# Designing a minibinder against ribonuclease VapC1

The site on the bacterial ribonuclease VapC1 poses a problem of mixed chemistry. Its helices present aromatic and aliphatic side chains right beside acidic and basic ones, so a binder has to cover oily surface without leaving charges buried and unpaired.

Target sequence: MLDTNIFSYLLKGSHGIDEKLRDSLKAGNNIVINPITYYEIKRGLIAIGATKKLEVFNEFCELFEIGKLTTEILDKSAEIYAGLRNKGKTIEDADVFIMAFSICNDYLLVTNNIKHFSDIEELDVENWV

Starting binder, 90 residues: DKMKELIELARKNEGEMEKFLARINNEEFTSEVEKIFSILESDEDSPEEKFQRALKLLYQIFKEFDGDAFLEAMRFLLKLLKEFRKEIEQ

The predicted pose of the binder on its target:
């Protein structure tokens, strides 16, 4: 699951916003690190003792705010899980939390794995590449 | 203007990066870094699009490469992107 982009962008009611205004909003300080992906990367680096790579990761993360995993996000995660389960989808907890984080904060989720997340109408997803 | 200043910032730092690339002597890493500078120096994208595209490539480099020399080069690129972002915000 390290293919999911660690970044989430603040998405304001974007319909009807012209391209120049949208570009200005994207340039603002509204880039937020996804806390679940942050955890997944950090636990992997710690587990293999990659001390120098962890230092670079920490420096990378210092450029941004790290998002918070709140009770509201957990409640939304439960709703997403139940909905996907009722559709017969196989679901990992990390993916459910990532989707809920993005939806609750109205963030654009940027990922290399669009098909993995595309079944959720509430979720705005963009391809990493 | 602001775009011209950002391009000049990228050009200045490209020369400094060449020292890292020569020591590393890795064609795949060099190719990825050149893509980052090509994005930053381009006239085609807004400064914000350049930052986002360059950041995405740097994250891919972080995932694909490891080792002291690569990590030092990545730290240089992180500092450059921090400066680039700061100029956008001014």
């Amino acid at each position: 699951m390290l293919d999911t982009n660690i970044f989430s962008y603040l998405l304001k009611g974007s319909h009807g916003i012209d391209e120049k205004l949208r570009d200005s909003l994207k340039a603002g300080n509204n880039i937020v690190i996804n806390p679940i992906t942050y955890y997944e990367i950090k636990r992997g680096l710690i587990a293999i003792g990659a001390t120098k790579k962890l230092e670079v990761f920490n420096e990378f993360c210092e450029l941004f705010e790290i998002g918070k995993l709140t009770t509201e996000i957990l409640d939304k995660s439960a709703e997403i899980y139940a909905g996907l389960r009722n559709k017969g989808k196989t679901i990992e907890d990390a993916d459910v939390f990532i989707m809920a984080f993005s939806i609750c904060n109205d963030y654009l989720l940027v990922t290399n794995n669009i098909k993995h997340f595309s079944d959720i109408e509430e979720l705005d997803v963009e391809n990493w590449v | 203007d602001k775009m011209k200043e950002l391009i000049e910032l990228a050009r200045k730092n490209e020369g400094e990066m060449e020292k890292f690339l020569a020591r590393i002597n890795n064609e795949e890493f060099t190719s990825e870094v050149e893509k980052i500078f090509s994005i930053l120096e381009s006239d085609e994208d807004s400064p914000e699009e350049k930052f986002q595209r360059a950041l995405k490539l740097l994250y891919q480099i972080f995932k694909e490469f490891d080792g002291d020399a690569f990590l030092e080069a990545m730290r240089f690129l992180l500092k450059l992107l921090k400066e680039f972002r700061k100029e956008i915000e001014q």

All structures and outcomes below were computed, not measured, and each effect on binding rests on a computational interface score.

Binder helix 4 initially lay against target F7, I41, F57, F60 and F64, while helix 5 ran along target K52, V56, E59 and L63. Each variant was made from, and compared with, the best design so far, called the template. Residues belong to the binder unless marked as the target's.

## D66W/L71W/L78F/E89Q

D66 rested against target K53, L71 against target K52, K53 and V56, and L78 against target F60, while E89 grazed target A27. The variant ranked far worse and had no reliable pose. Three larger aromatics may have overcrowded the contact face.

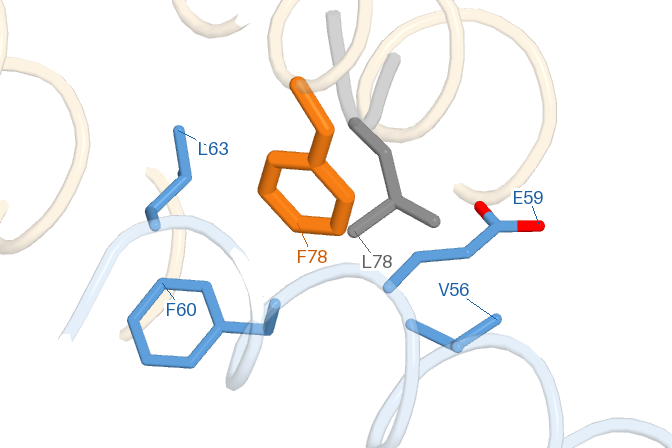
L78F near target V56, E59, F60 and L63, with the old side chain gray, the new one orange and target residues blue. In every panel, a dashed line is a polar contact in that particular model; the description keeps to bonds found in a majority of the models.

## R75Y/L78A/E89D

R75 formed salt bridges with target E55 and E59, L78 met target F60, and E89 was peripheral. These changes were computed to be unfavorable, and the binder could not be placed with confidence. Tyrosine lacks arginine's charge and alanine lacks leucine's reach, so either loss could have mattered.

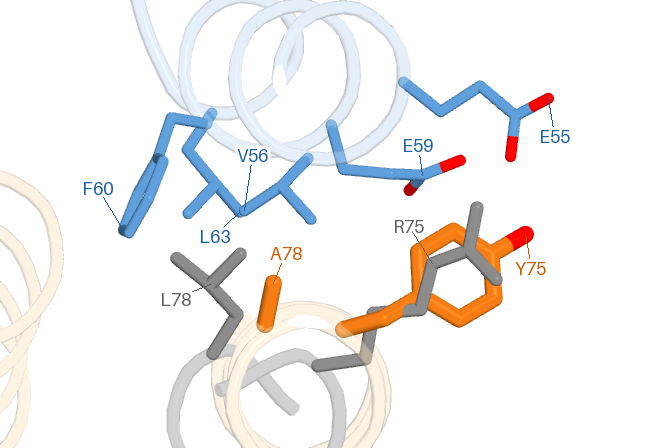
R75Y and L78A near target E55, V56, E59 and F60.

## L55F/Y59F

On helix 4, L55 contacted target F7, F60 and F64, and Y59 contacted target I6, I41 and F60. The pair ranked better and became the template.

In a shifted pose, F55 added target L63, F59 lay against target I41, F57 and F60, and F51 reached target F64, although K63 lost its salt bridge to target D3. Hydroxyl-free rings plausibly suited this nonpolar patch.

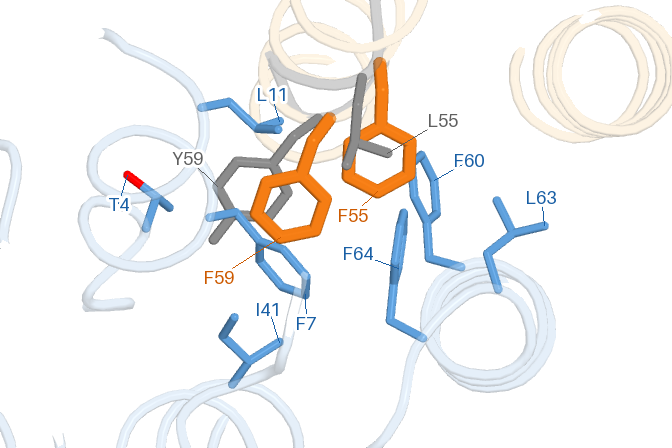
Y59F and L55F among target F7, I41, F60, L63 and F64.

## L58H/F59I/F62L/D66E

L58, F59 and F62 all bore on target F60, with F62 also covering target K53, V56 and F57. D66 adjoined target K53. The variant was far inferior by the score, with no trustworthy pose. Removing two rings and introducing a polar histidine probably weakened the hydrophobic center.

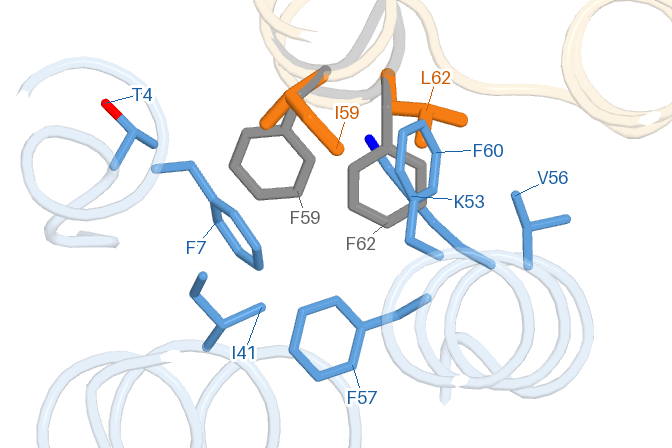
F59I and F62L, laid onto the template's pose, near target I41, F57 and F60.

## F55L/F65Y/R75S/R85K

F55 sat in the aromatic patch, F65 made a backbone hydrogen bond to target K53, R75 paired with target E55 and E59, and R85 had no stable partner. The ranking was essentially unchanged, and the template stayed.

L55 lost target F7, and Y65 kept the backbone bond. S75 hydrogen-bonded to target E59, and K85 to target N29 and the backbone of target L63. These bonds may have offset the lost salt bridges.

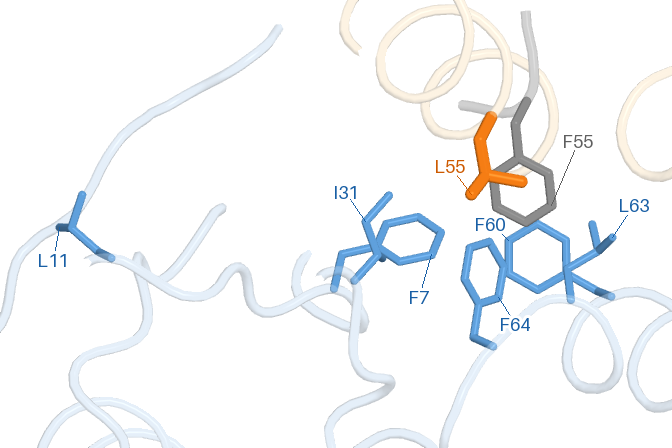
F55L near target F7, F60, L63 and F64.

## R53F/K56Y/K63M

R53 and K56 had no lasting target contacts, and K63 touched target T4. Replacing these basic residues was predicted to stabilize the complex, and all three changes were carried forward.

The pose shifted, with F53 against target D18, L21, R22 and L25. Y56 met target L21 and hydrogen-bonded to target D18, M63 contacted target L10 and I41, and D45 gained salt bridges to target R22 and K26. The likely benefit was coverage of another target helix, whose leucines suit uncharged partners.

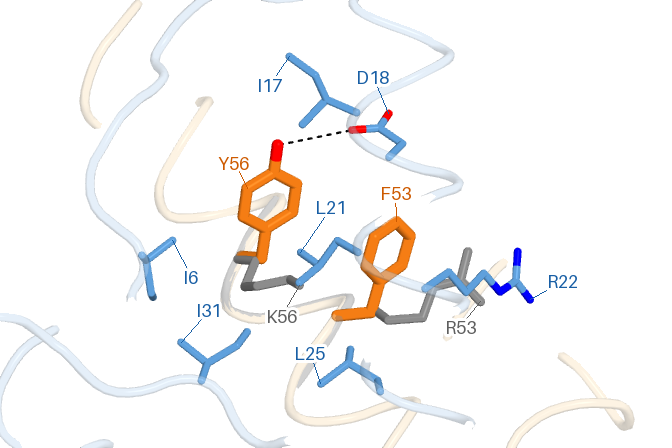
K56Y and R53F near target D18, L21, R22 and L25, with the old binder laid onto the new pose.

## Q52Y/F55Y/F59M

Q52 hydrogen-bonded to target N30 and the backbone of target I31. F55 contacted target I33, F60, L63 and F64, and F59 target I41, F57 and F60. The combination ranked far worse.

The binder moved, leaving Y52 among target L10, L21 and L25 without those hydrogen bonds. Y55 and M59 both met target F7 and F60, and D45 lost its salt bridges. Glutamine's amide may have helped hold helix 4 in register.

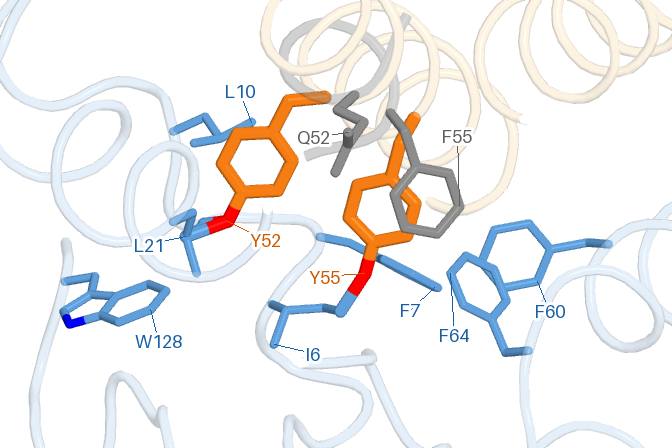
Q52Y and F55Y near target F7, L10, L21 and F60, with the old binder laid onto the new pose.

## F59Y/L71K/R75E

F59 occupied the hydrophobic center, L71 lay against target K52, K53 and V56, and R75 bridged to target E55 and E59. The changes were computed to be strongly unfavorable, leaving the pose uncertain. Repulsion is a likely cause, since lysine would face lysines and glutamate would face glutamates.

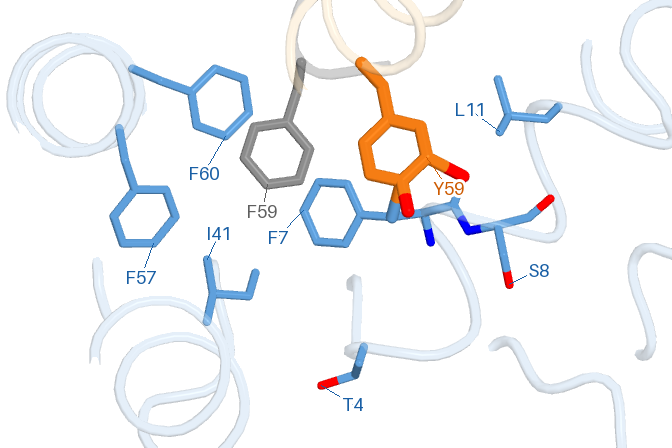
F59Y near target F7, I41, F57 and F60.

## E49G/M63H/L78F

E49 leaned on target L25 and K26, M63 on target L10 and I41, and L78 on target E59 and F60. The result was inferior by the score.

G49 and H63 made only glancing contact, and K82 lost a salt bridge to target E62. F78 kept its partners and added target L63, which apparently did not make up for packing lost elsewhere.

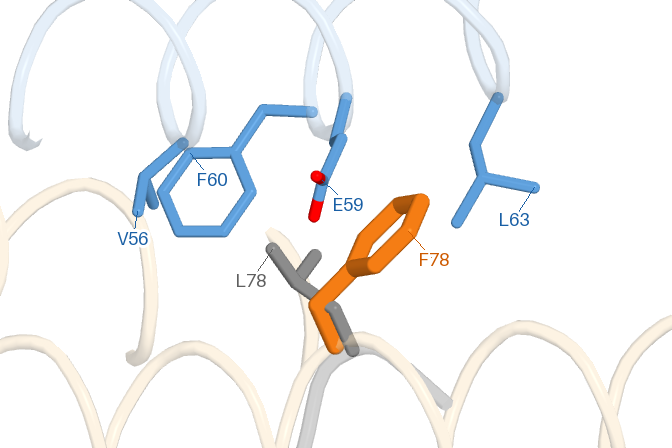
L78F beside target V56, E59, F60 and L63.

## K35R/K82E

K35 only brushed target D18, whereas K82 paired with target E62 and touched target L63. This variant ranked far worse and yielded no dependable pose. The charge reversal beside target E62 is the more obvious suspect, though it was not tested alone.

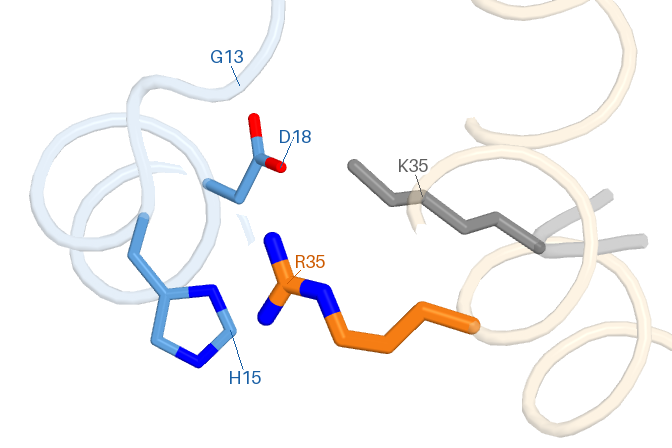
K35R, laid onto the template's pose, near target H15 and D18.

## D45K/R75Y/L81F

D45 formed salt bridges with target R22 and K26, R75 did so with target E55 and E59, and L81 skimmed target L63. The changes were predicted to destabilize the complex greatly, and its geometry was unresolved. Ion pairs at both ends of the site were presumably lost, with K45 now facing positive charges.

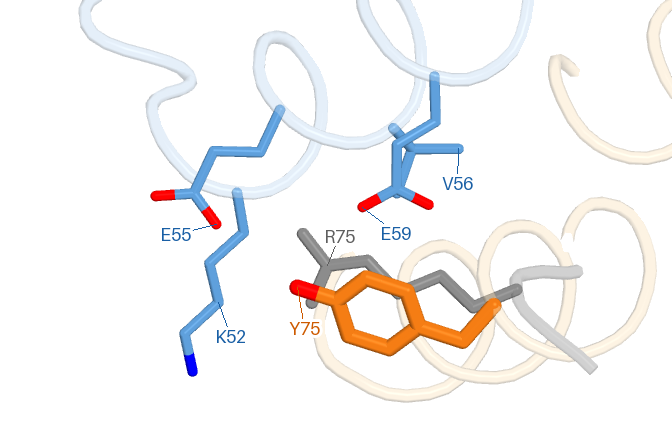
R75Y, laid onto the template's pose, near target E55, V56 and E59.

## Y56I/L57V/L58Y/L71P

Y56 hydrogen-bonded to target D18, which L57 just reached. L58 contacted target F60, and L71 target K52, K53 and V56. The variant ranked worse.

I56 met target L21 and I31 but could not replace the hydrogen bond, V57 had no steady partner, and Y58 stayed on target F60. P71 retained only target K52, and proline may also have disturbed helix 5.

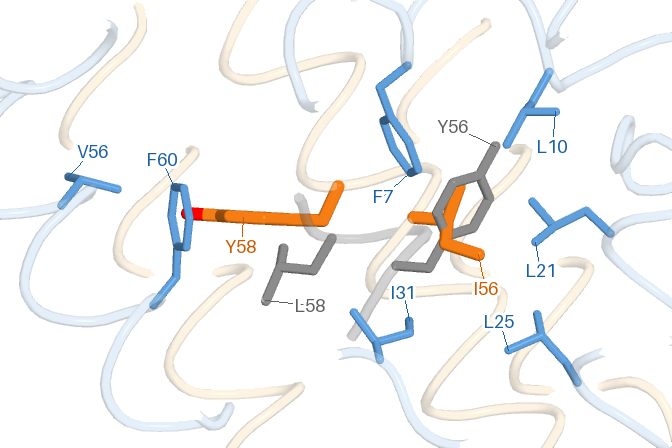
Y56I and L58Y near target L21, I31 and F60.

## E49R/D68G/L78Q/R85F

E49 lay against target L25 and K26, D68 paired with target K52, L78 contacted target E59 and F60, and R85 grazed target L63 and F64. The set was computed to be highly unfavorable, and no credible pose emerged. Arginine near a lysine, a deleted salt bridge and an amide against an aromatic ring could each have contributed.

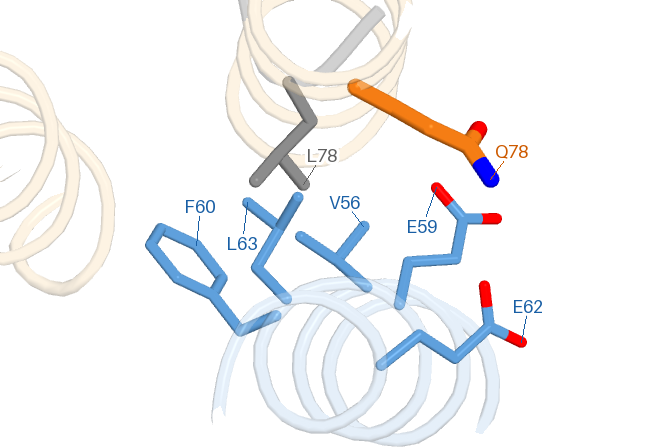
L78Q, laid onto the template's pose, near target E59, F60 and L63.

## E49K/L58R/F62Y/L78M

E49 adjoined target L25 and K26, while L58, F62 and L78 surrounded target F60. By the score the variant was far inferior, and its placement was unreliable. Arginine at 58 would bring a charge into the hydrophobic cluster, probably at a high cost in desolvation.

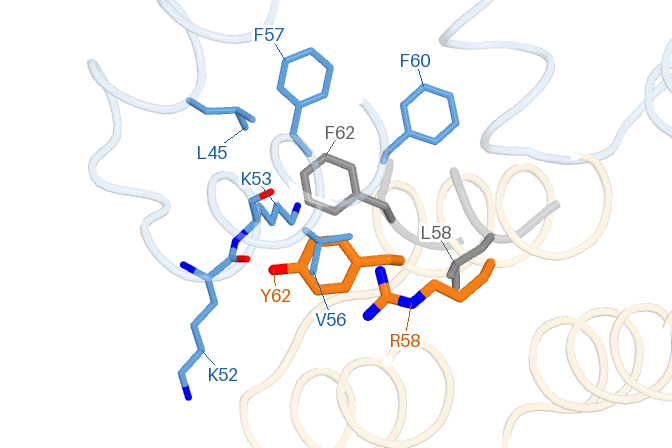
F62Y and L58R near target K53, V56, F57 and F60.

## D1S/I36V/Q60K/M74I

Q60 touched target L10, while D1, I36 and M74 had no persistent target contacts. The variant ranked better and became the new template.

K60 kept target L10 and added a salt bridge to target D18, and I74 joined the packing around target F60. S1 and V36 remained without partners, and F65 lost its backbone hydrogen bond. The new contacts at 60 and 74 offer the likeliest explanation, though their effects were not separated.

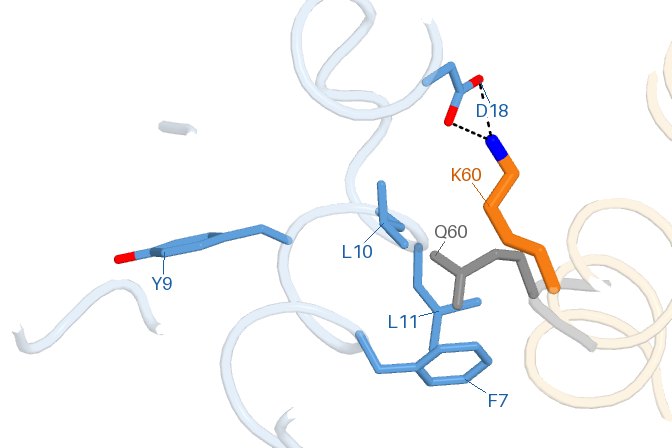
Q60K near target L10 and D18.

## I39D/F53N/D66H

I39 grazed target R22, F53 covered target D18, L21, R22 and L25, and D66 rested on target K53. A large destabilization of the complex was predicted.

H66 hydrogen-bonded to target K53, but D39 and N53 held no steady contacts. The pose shifted and D45 lost its salt bridges, suggesting that the ring at 53 had anchored this end of the interface.

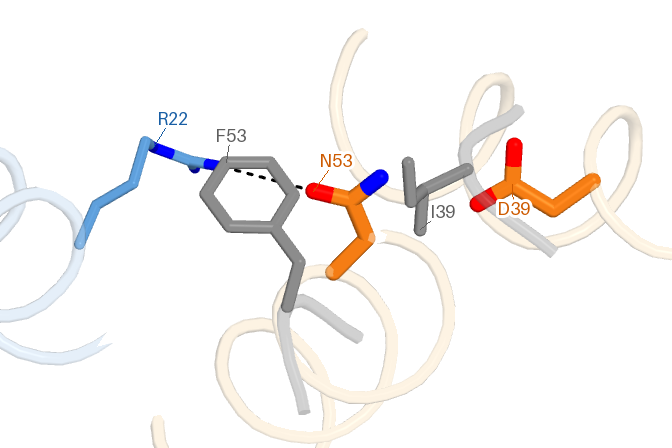
F53N and I39D with target R22, the old binder laid onto the new pose.

## L57E/F65H/D66S

L57 lightly touched target D18, F65 skimmed target K53, and D66 lay against that same lysine. The changes were computed to be unfavorable.

S66 and the backbone of H65 hydrogen-bonded to target K53, but E57 sat close to the like-charged target D18, and L71 and R75 lost target V56. Repulsion and looser packing seem to have outweighed the added bonds.

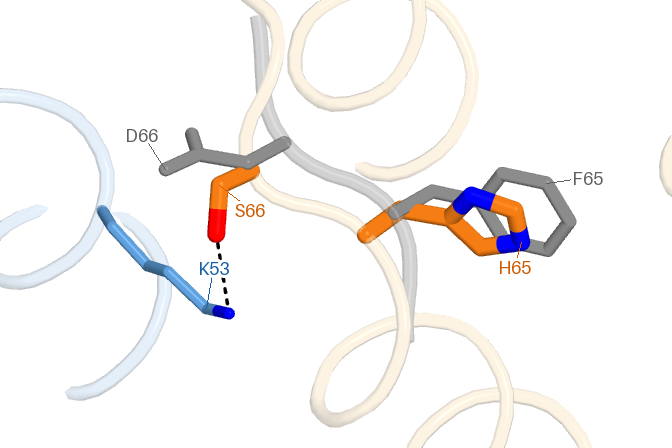
D66S and F65H beside target K53.

## L81R/K82R

L81 made marginal contact with target L63, and K82 touched it while pairing with target E62. The pair ranked far worse, without a convincing pose. The earlier contacts do not explain so large a drop, as arginine preserves the charge at 82.

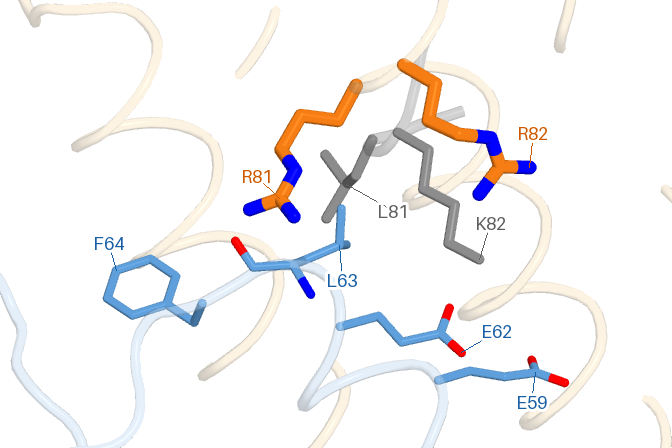
K82R and L81R, laid onto the template's pose, near target E62, L63 and F64.

## E49M/F59W

E49 contacted target L25 and K26, and F59 target I41, F57 and F60. The variant was superior by the score, and both changes were kept.

M49 extended its packing to target R22, and W59 added target F7. Methionine probably suited the leucine and the aliphatic stems of the basic residues, while the larger indole may have filled the aromatic patch more fully.

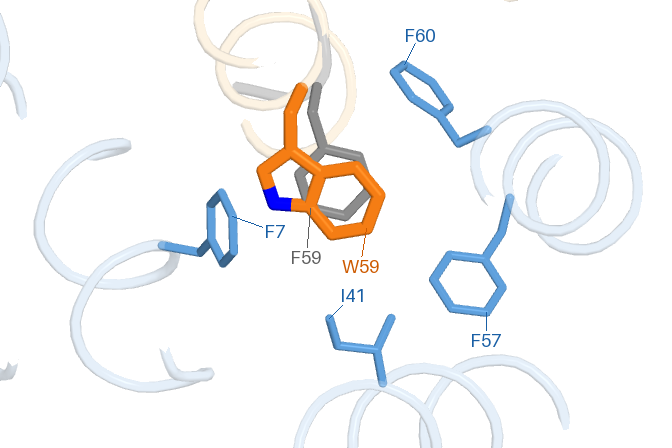
F59W among target F7, I41, F57 and F60.

## The final design

That variant was the best overall, ranking far better than the start, with a confidently predicted interface. It carried D1S/I36V/E49M/R53F/L55F/K56Y/Y59W/Q60K/K63M/M74I.

Final sequence: SKMKELIELARKNEGEMEKFLARINNEEFTSEVEKVFSILESDEDSPEMKFQFAFYLLWKIFMEFDGDAFLEAIRFLLKLLKEFRKEIEQ

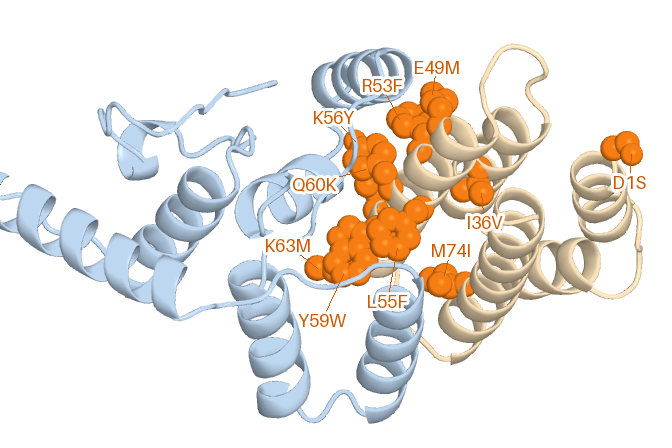
The final complex, with the target pale blue, the binder pale orange and side chains differing from the start as orange spheres.

## What the predictions favor

The predictions favor a hydrophobic center around target F60, with aromatics at binder positions 59 and 62 and nonpolar residues at 55, 58, 74 and 78. A second patch, at target L21 and L25, was well served by F53, Y56 and M49. Q52 supplied hydrogen bonds to target N30 and I31, and L71 covered target V56.

At the rim, they favor complementary charges: D45 for target K26, K60 for target D18, D68 for target K52, R75 for target E55 and E59, and K82 for target E62. Position 75 tolerated a hydrogen-bonding serine in one combination.

The features to avoid are like charges facing each other, polar or charged replacements in either hydrophobic patch, and proline at 71. Because changes always came in groups, these single-position preferences remain inferences.